Engineer: Let's work through a nanobody designed against the NUMOD4 domain-containing protein from Microbacteriaceae. Residues are numbered sequentially along each chain.
Target sequence: MERTMNTEVVPLEDGFHRVSTPASGVIGFVREHNGRYEVLRGRVRQATRSEGQYSTMNVALIALTHA
Starting nanobody: QVQLVESGGGSVQAGGSLRLSCAASGSDFKLDSAGWFRQAPGKEREGVAALEIPFNFLYYANSVKGRFTVSLDNAKNTVYLQMNSLKPEDTALYYCAASVSGSTGLLSPGSYDYWGQGTQVTVSA

Modelled complex:
Amino acid sequence: MERTMNTEVVPLEDGFHRVSTPASGVIGFVREHNGRYEVLRGRVRQATRSEGQYSTMNVALIALTHA
Amino acid sequence: QVQLVESGGGSVQAGGSLRLSCAASGSDFKLDSAGWFRQAPGKEREGVAALEIPFNFLYYANSVKGRFTVSLDNAKNTVYLQMNSLKPEDTALYYCAASVSGSTGLLSPGSYDYWGQGTQVTVSA
């Protein structure tokens, strides 16, 4: 099986999810708040750039990982 | 109408490894997501690891990230949990769970429709 499944997600507090890949380590976060999913690119929560909000977790993860 | 059967539990010493399997069977189903949960005596059931199909995003509790790996063999409809560097605090009854209808919060028990009966993992110091 091809290893297209390398994106790993770790839920944290306050609706944050840390997103990483084996190749790059932590690439960003997805924050769930009020039914919206904000994509936050950056290695640490305090220093991220918002790249939009999405209606589902899956679409947010795709935007973060396949942009 | 989906049946889940876990196997692979047992006793190991700290630092050891175990591989859990969860065979899914039934008529006319397609897995949307699957995951592993655990419950130690006196504690709430907690999500351990899960995957979401078709993109197969992998979810891990922070306490197991880097030690446990969830995977799926689609040909066998079998979900695996490889557990490495086991610690006494990993001791619990481990449950396989699956959904065929979509879900949110993949480490939340409420996201899953089907459950196995559990397999015991005991890690001694």
How does the starting design sit?

Analyst: Mostly on its CDR2. Phe57 rests against the target's Thr7, Leu61 and Ile62, and Phe55 also reaches Ile62. Glu52 hydrogen-bonds to the target's Asn58, while Asn56 touches Met5. Leu58 pairs backbone to backbone with Thr7 and Val9, its side chain against Glu8; Tyr59 covers Val9. In the framework, Tyr60 pairs with Val9's backbone, Asn62 hydrogen-bonds to Arg18, and Lys65 forms a salt bridge with Glu8. From CDR3, Leu107 meets Pro11. All of this is modelled: the structures and the binding outcomes alike are computed predictions, not measurements.

Engineer: The first variant carries two CDR2 mutations, phenylalanine 57 to valine and tyrosine 59 to lysine. What happens?

Analyst: The modelled interface deteriorates sharply, so the starting design remains the reference. Phe57 had covered Thr7, Leu61 and Ile62, and Tyr59 had covered Val9. The variant gets no dependable placement, so its new contacts can't be read. Losing two aromatic rings from a largely greasy surface is a likely cause, but the pair can't be separated.

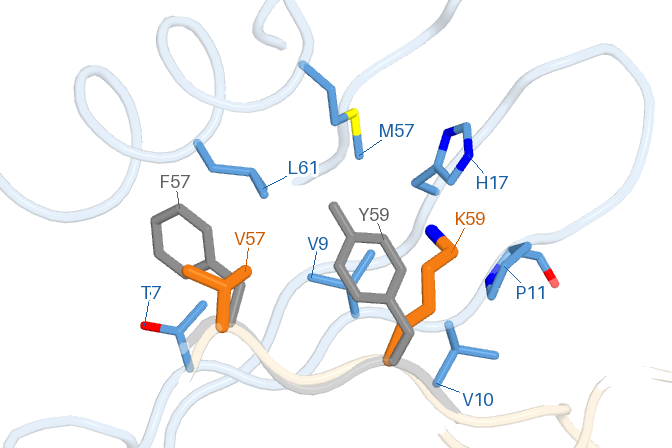
Phenylalanine 57 to valine and tyrosine 59 to lysine, laid onto the earlier design's pose, with the old side chains gray, the new ones orange and target residues including Thr7, Val9 and Leu61 blue. Each close-up shows one of several predicted models, with close polar atoms joined by dashes; the text goes by what most predictions agree on, which may be fewer bonds.

Engineer: Next, phenylalanine 57 to tryptophan, together with glycine 102 to glutamate in CDR3.

Analyst: The modelled interface improves, and this variant becomes the reference. Trp57 keeps Thr7, Leu61 and Ile62 and adds a hydrogen bond to the target's Asn58. Tryptophan is a larger aromatic that can also hydrogen-bond, which phenylalanine's side chain cannot, and that may be the benefit. Glu102, like Gly102 before it, has no steady partner. Nearby, Phe55 now touches Asn58 and Leu58 touches Asn6. The mutations came together, so the credit stays shared.

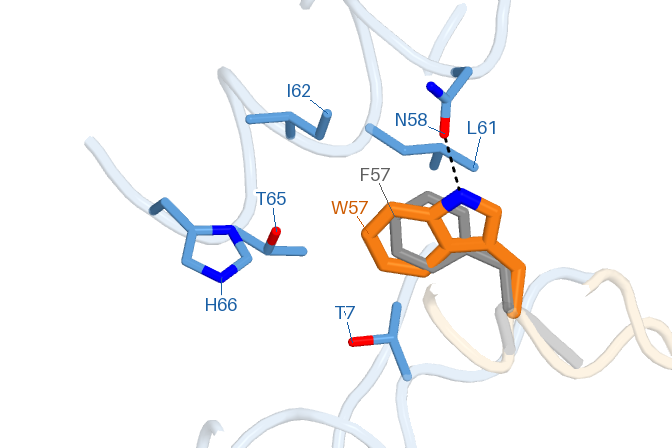
Phenylalanine 57 to tryptophan, with the target's Thr7, Asn58, Leu61 and Ile62 among the residues drawn.

Engineer: On that reference, phenylalanine 55 to tyrosine in CDR2 and threonine 104 to asparagine in CDR3?

Analyst: Again the modelled interface improves, and both mutations are carried forward. Tyr55 keeps the neighbours Phe55 had, Asn58 and Ile62. Position 104 changes more: Thr104 only grazed the target's Tyr37, whereas Asn104 lies against Tyr37, Thr56 and Met57 and its side chain hydrogen-bonds to Met57's backbone. Glu102 also gains a hydrogen bond to Asn58. Asparagine's polar amide probably suits this spot, though no variant here tests it alone.

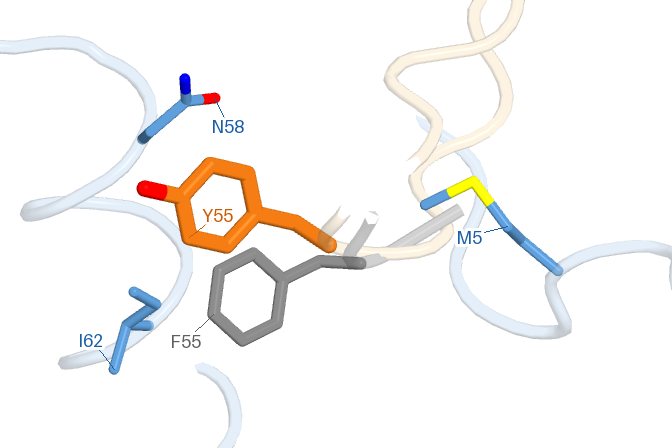
Phenylalanine 55 to tyrosine, beside the target's Met5, Asn58 and Ile62.

Engineer: Now asparagine 56 to isoleucine and tyrosine 59 to leucine, both in CDR2.

Analyst: A large deterioration in the modelled interface; the reference stands. Asn56 had touched Met5 and Tyr59 had covered Val9, but the variant has no trustworthy pose to compare. Leucine is greasy but has no ring, so greasiness alone may not replace Tyr59. Isoleucine 56 could equally be at fault.

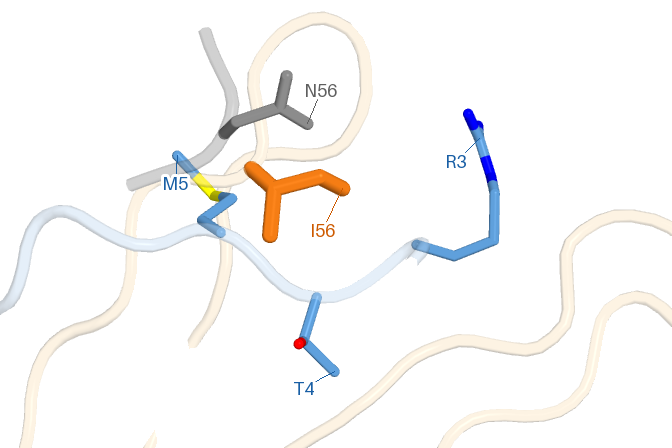
Asparagine 56 to isoleucine, laid onto the earlier design's pose, near the target's Arg3, Thr4 and Met5.

Engineer: What about asparagine 56 to serine with tryptophan 57 to phenylalanine?

Analyst: The modelled interface hardly moves, and the reference is kept. Ser56 only brushes Met5 and Thr7. Phe57 still covers Thr7, Asn58 and Leu61 but gives up Ile62 and the hydrogen bond to Asn58. Phenylalanine remains a large aromatic, which may be why the loss costs so little.

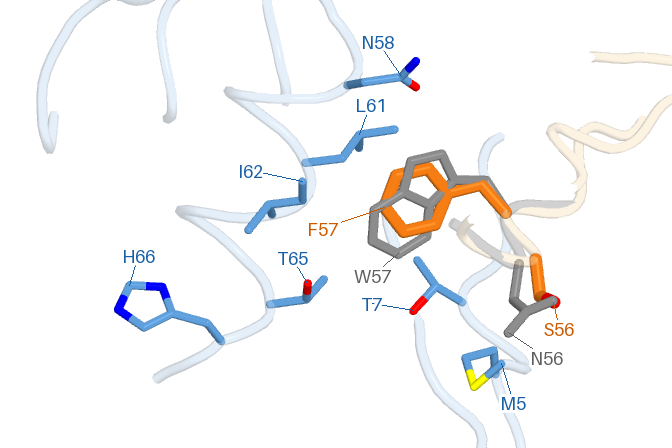
Tryptophan 57 to phenylalanine and asparagine 56 to serine, with the target's Met5, Thr7, Asn58 and Leu61 among the residues drawn.

Engineer: Then asparagine 56 to valine alongside leucine 58 to threonine.

Analyst: The modelled interface deteriorates badly, and neither mutation is kept. In the reference, Leu58 pairs through its backbone with Thr7 and Val9 and lays its side chain on Glu8, while Asn56 touches Met5. No reliable pose shows what replaces these. Threonine is smaller than leucine and may cover Glu8 less well, but valine 56 is just as open to blame.

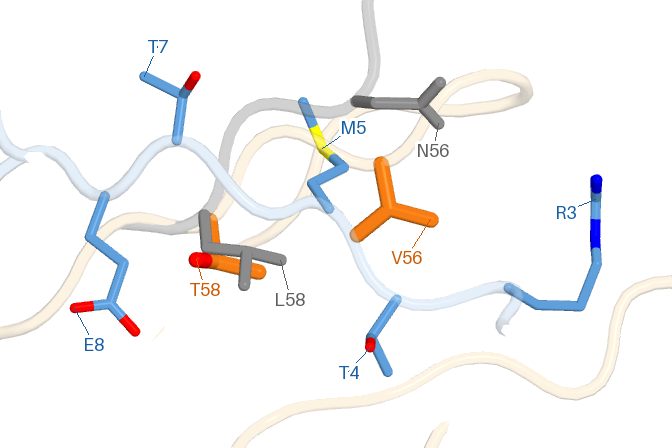
Leucine 58 to threonine and asparagine 56 to valine, laid onto the earlier design's pose, with the target's Met5, Thr7 and Glu8 among the residues drawn.

Engineer: Leucine 51 to arginine and leucine 58 to glycine, again in CDR2?

Analyst: Much worse: the modelled interface deteriorates, and the reference is unchanged. Leu51 had no steady target contact to lose, whereas Leu58 had its backbone pairing and its cover over Glu8. Glycine has no side chain to provide that cover, a plausible reason for the fall. The variant's own placement is uncertain, and arginine 51 may contribute.

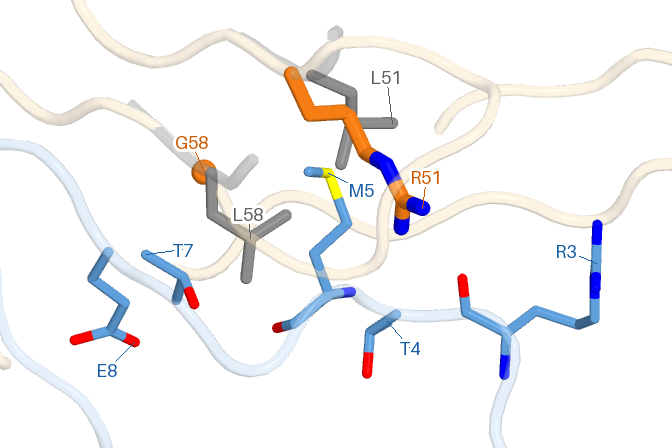
Leucine 58 to glycine and leucine 51 to arginine, laid onto the earlier design's pose, with the target's Met5, Thr7 and Glu8 among the residues drawn.

Engineer: Tyrosine 59 to valine, with asparagine 104 to aspartate in CDR3.

Analyst: The modelled interface deteriorates heavily, leaving the reference in place. Tyr59's cover over Val9 and Asn104's contacts with Tyr37, Thr56 and Met57 can't be traced in the variant, which lacks a confident pose. Aspartate brings a negative charge where a neutral amide had fitted, and that may hurt; the smaller valine may too.

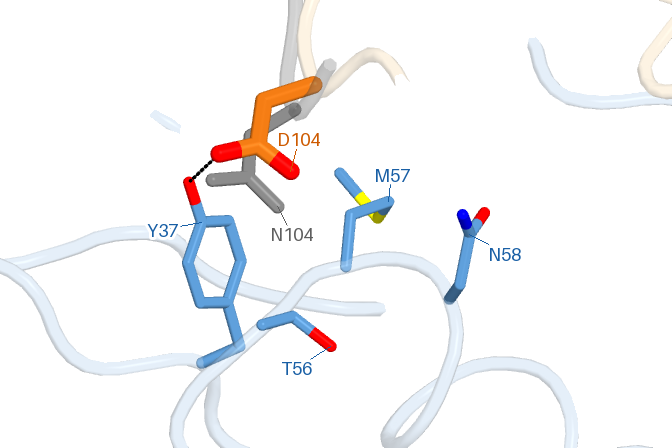
Asparagine 104 to aspartate, near the target's Tyr37, Thr56, Met57 and Asn58.

Engineer: And glutamate 52 to proline in CDR2 with asparagine 104 to phenylalanine in CDR3?

Analyst: Little changes in the modelled interface, so the reference stays. Glu52 had lain against Asn58, which Pro52 merely grazes. Phe104 keeps Tyr37 but loses Thr56, Met57 and the hydrogen bond to Met57's backbone. Tyr55 also leaves Ile62, and Leu58 leaves Glu8. With so many contacts gone, a decline would seem natural; the contacts don't explain the steady result.

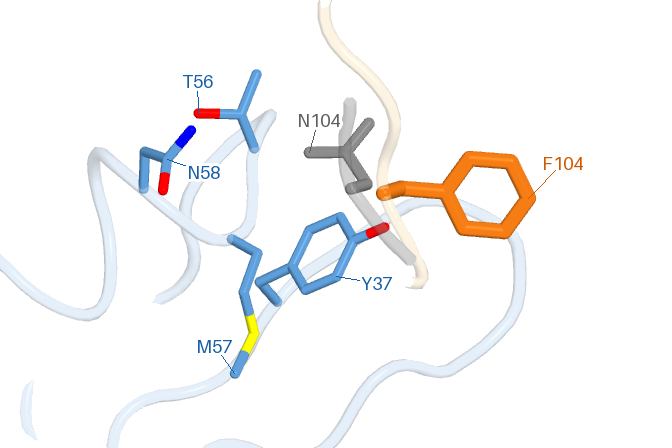
Asparagine 104 to phenylalanine, near the target's Tyr37, Thr56, Met57 and Asn58.

Engineer: Tyrosine 55 to arginine in CDR2, plus glutamate 102 to asparagine in CDR3.

Analyst: This brings a severe deterioration of the modelled interface, and the reference holds. Tyr55 had sat against Asn58 and Ile62, and Glu102 had hydrogen-bonded to Asn58. The variant yields no dependable pose. Swapping an aromatic for a charged chain beside greasy Ile62 is a reasonable suspect, but the second mutation clouds the reading.

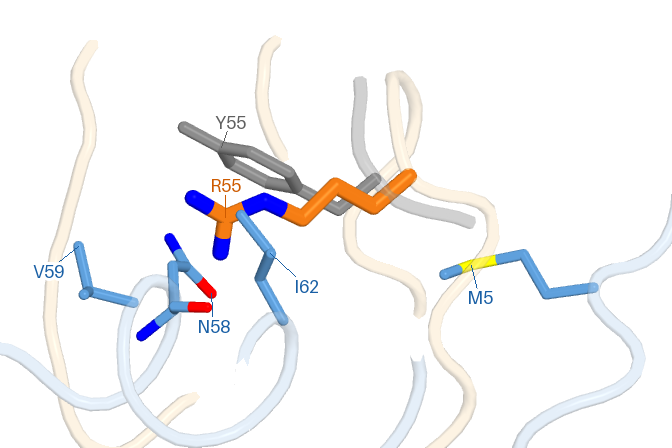
Tyrosine 55 to arginine, laid onto the earlier design's pose, with the target's Met5, Asn58 and Ile62 among the residues drawn.

Engineer: Asparagine 56 to glutamine and asparagine 104 back to threonine?

Analyst: The modelled interface deteriorates, plainly but less drastically than in several earlier variants. The reference remains. Gln56 leaves Met5 and only skims Asn6 and Thr7. Thr104 barely meets Tyr37, losing Thr56, Met57 and the hydrogen bond to Met57's backbone. Threonine has no amide to replace asparagine's, which probably matters, though glutamine 56 may share the cost.

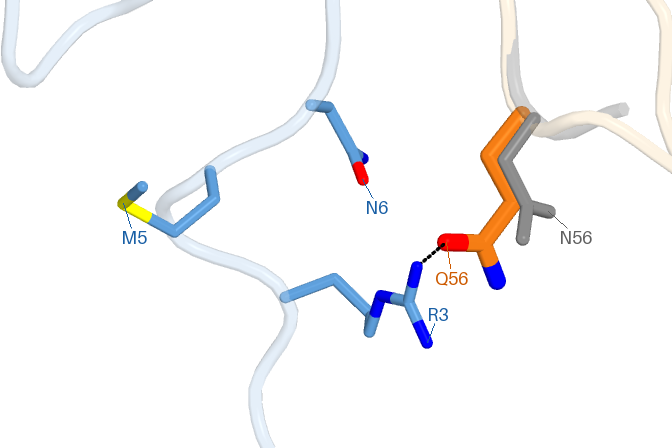
Asparagine 56 to glutamine, near the target's Arg3, Met5 and Asn6.

Engineer: Asparagine 56 to arginine, with tryptophan 57 to phenylalanine once more.

Analyst: Here the modelled interface deteriorates greatly, and the reference survives. Asn56's contact with Met5 and Trp57's with Thr7, Leu61, Ile62 and Asn58 have no reliable counterpart in the variant. The comparison is useful: on this same reference, phenylalanine 57 with serine 56 changed almost nothing. Suspicion therefore falls on arginine 56, perhaps because it is bulky and charged.

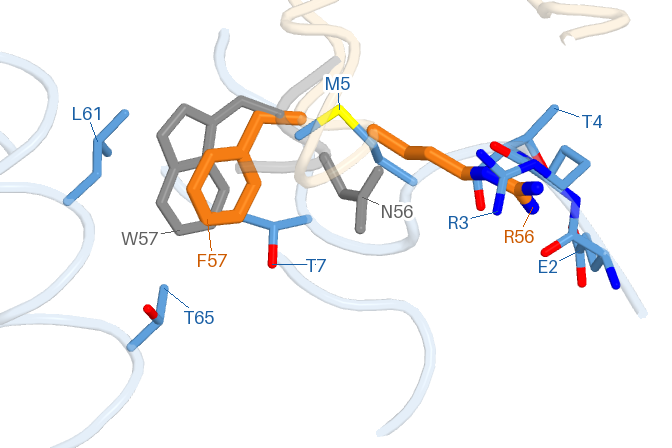
Tryptophan 57 to phenylalanine and asparagine 56 to arginine, laid onto the earlier design's pose, with the target's Met5, Thr7 and Leu61 among the residues drawn.

Engineer: Tryptophan 57 to tyrosine, and leucine 107 to phenylalanine in CDR3?

Analyst: The modelled interface deteriorates by a wide margin, and the reference stays put. Tyr57 still touches Thr7 and Leu61 but loses Ile62 and the hydrogen bond to Asn58. Phe107 stays on Pro11, and Asn104 even gains a hydrogen bond to Tyr37. Tyrosine's smaller ring system may cover less, yet these changes look modest for so large a drop.

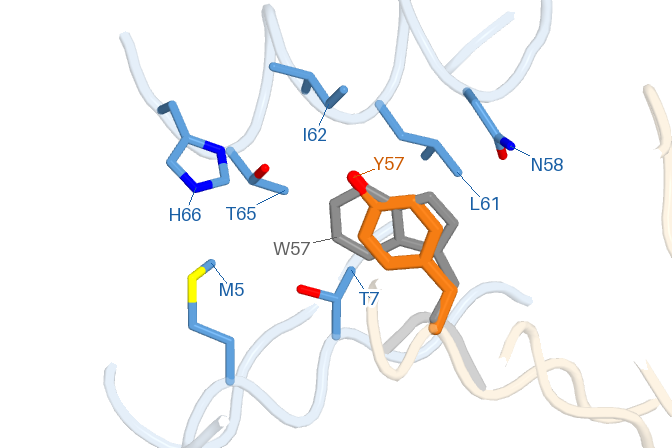
Tryptophan 57 to tyrosine, with the target's Thr7, Asn58, Leu61 and Ile62 among the residues drawn.

Engineer: Tryptophan 57 to tyrosine again, now with tyrosine 59 to isoleucine.

Analyst: Another steep deterioration in the modelled interface; nothing is carried forward. Trp57's contacts and Tyr59's cover over Val9 can't be followed into a confident pose. Isoleucine is greasy but not aromatic, so it may be a poor stand-in for Tyr59. Tyrosine 57 could be responsible as well.

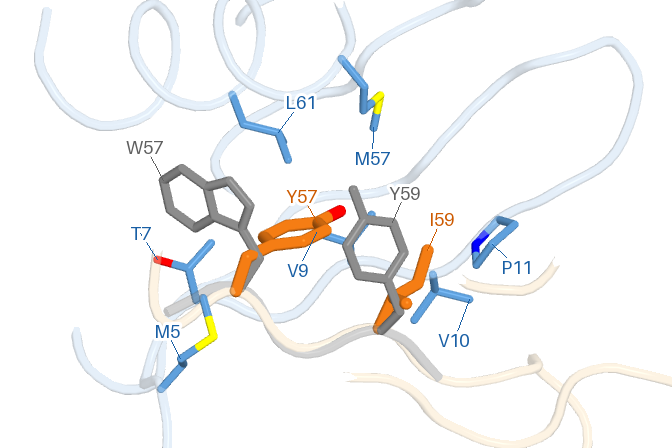
Tryptophan 57 to tyrosine and tyrosine 59 to isoleucine, laid onto the earlier design's pose, with the target's Thr7, Val9 and Leu61 among the residues drawn.

Engineer: Asparagine 56 to leucine and tyrosine 59 to phenylalanine?

Analyst: The modelled interface deteriorates strongly, so the reference is retained. Yet Leu56 still touches Met5 and Phe59 still covers Val9. Arg19 and Ser71 in the framework even pick up contacts with the target's Glu2, while Glu102 loses its hydrogen bond to Asn58. Those contacts don't account for the size of the drop.

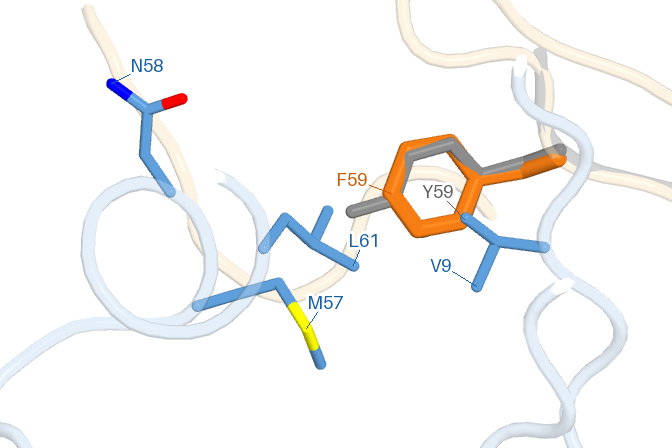
Tyrosine 59 to phenylalanine, near the target's Val9, Met57, Asn58 and Leu61.

Engineer: Glutamate 52 to asparagine and leucine 58 to arginine, both in CDR2.

Analyst: The modelled interface improves by a large step, and this variant is the new reference. Arg58 keeps the backbone pairing with Thr7 and Val9 and adds a salt bridge with Glu8. Opposite charges offer a natural reason. Asn52 only grazes Asn58, which Glu52 had lain against. Trp57 also reaches Thr4, and Asn104 hydrogen-bonds to Tyr37. Arginine 58 looks the likelier contributor, but the mutations weren't separated.

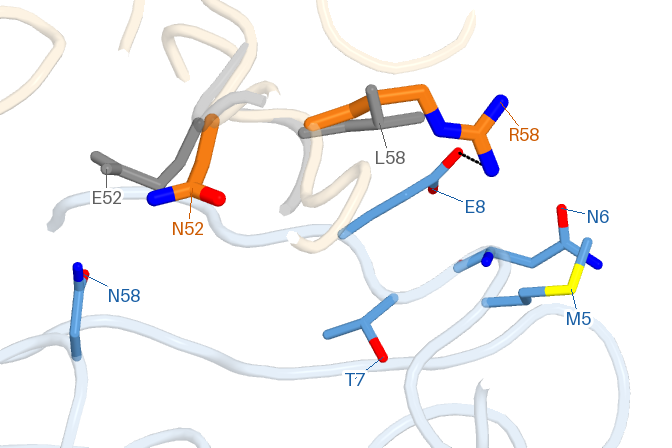
Leucine 58 to arginine and glutamate 52 to asparagine, with the target's Thr7, Glu8 and Asn58 among the residues drawn.

Engineer: On this reference, tryptophan 57 to phenylalanine and glutamate 102 to aspartate in CDR3?

Analyst: The modelled interface stays about level, and the reference is kept. Phe57 holds Thr7, Leu61 and Ile62 but drops Thr4 and Asn58. Asp102 barely reaches Asn58, where Glu102 had a hydrogen bond; its shorter side chain may be why. Tyr55 now touches Asn58, which may partly compensate.

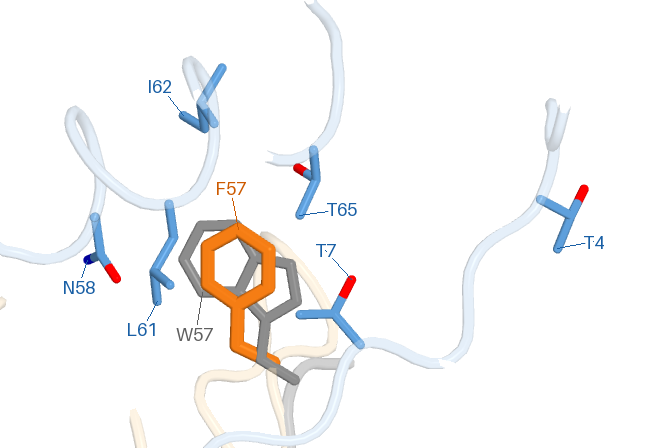
Tryptophan 57 to phenylalanine, with the target's Thr4, Thr7, Asn58, Leu61 and Ile62 among the residues drawn.

Engineer: And arginine 58 to isoleucine, with leucine 107 to isoleucine in CDR3?

Analyst: The modelled interface deteriorates severely, so the reference does not change. Ile58 keeps the backbone pairing with Thr7 and Val9 but, being uncharged, cannot keep the salt bridge with Glu8. Ile107 stays on Pro11. Trp57 loses Thr4, Asn62 its hydrogen bond to Arg18, and Glu102 its packing against Asn58, though Ser103's backbone gains a hydrogen bond to Asn58. The lost charge pair is a likely factor, not a proven one.

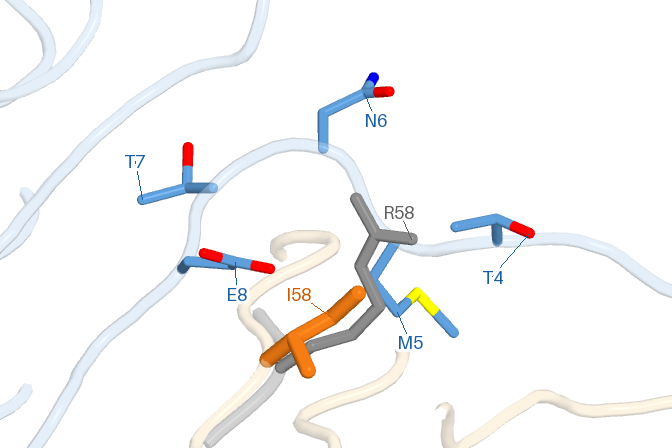
Arginine 58 to isoleucine, with the target's Met5, Thr7 and Glu8 among the residues drawn.

Engineer: No variants remain. Which design finishes as the overall best, and what does this target want from a binder?

Analyst: The best is the reference with asparagine 52, tyrosine 55, tryptophan 57, arginine 58, glutamate 102 and asparagine 104. Its modelled interface is far better than the starting design's.
Final design: QVQLVESGGGSVQAGGSLRLSCAASGSDFKLDSAGWFRQAPGKEREGVAALNIPYNWRYYANSVKGRFTVSLDNAKNTVYLQMNSLKPEDTALYYCAASVSESNGLLSPGSYDYWGQGTQVTVSA

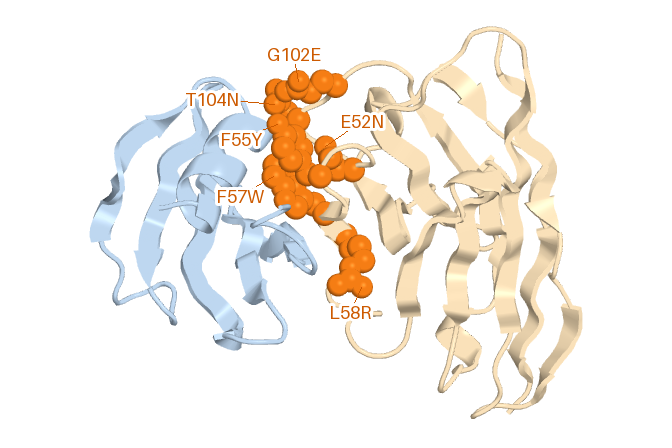
The whole final complex, target pale blue and binder pale orange, with the side chains that differ from the start as orange spheres.

Analyst: The predictions favor a CDR2-centred binder. At 57, they favor a large aromatic against Thr7, Leu61 and Ile62: tryptophan serves best here, phenylalanine can hold level, and valine and tyrosine appear only in failing pairs. At 58, arginine suits Glu8; threonine, glycine and isoleucine all sit in poor variants. Keep tyrosine at 59 over Val9, since every replacement, even phenylalanine, comes in a losing pair. At 55, an aromatic is favored over arginine.

Position 56 is best left as asparagine. Serine is tolerated, arginine looks harmful, and the greasy replacements fail in company with other mutations. In CDR3, asparagine at 104 gives the richest contacts with Tyr37 and Met57, though phenylalanine holds level in one pair; glutamate at 102 can reach Asn58, and aspartate is tolerated. Leucine 107 on Pro11 is safest unchanged, as both replacements come in failing pairs. Framework residues Tyr60, Asn62 and Lys65 also support the interface, but no variant tests them. Because mutations came in pairs, most of these lessons are leanings rather than isolated effects.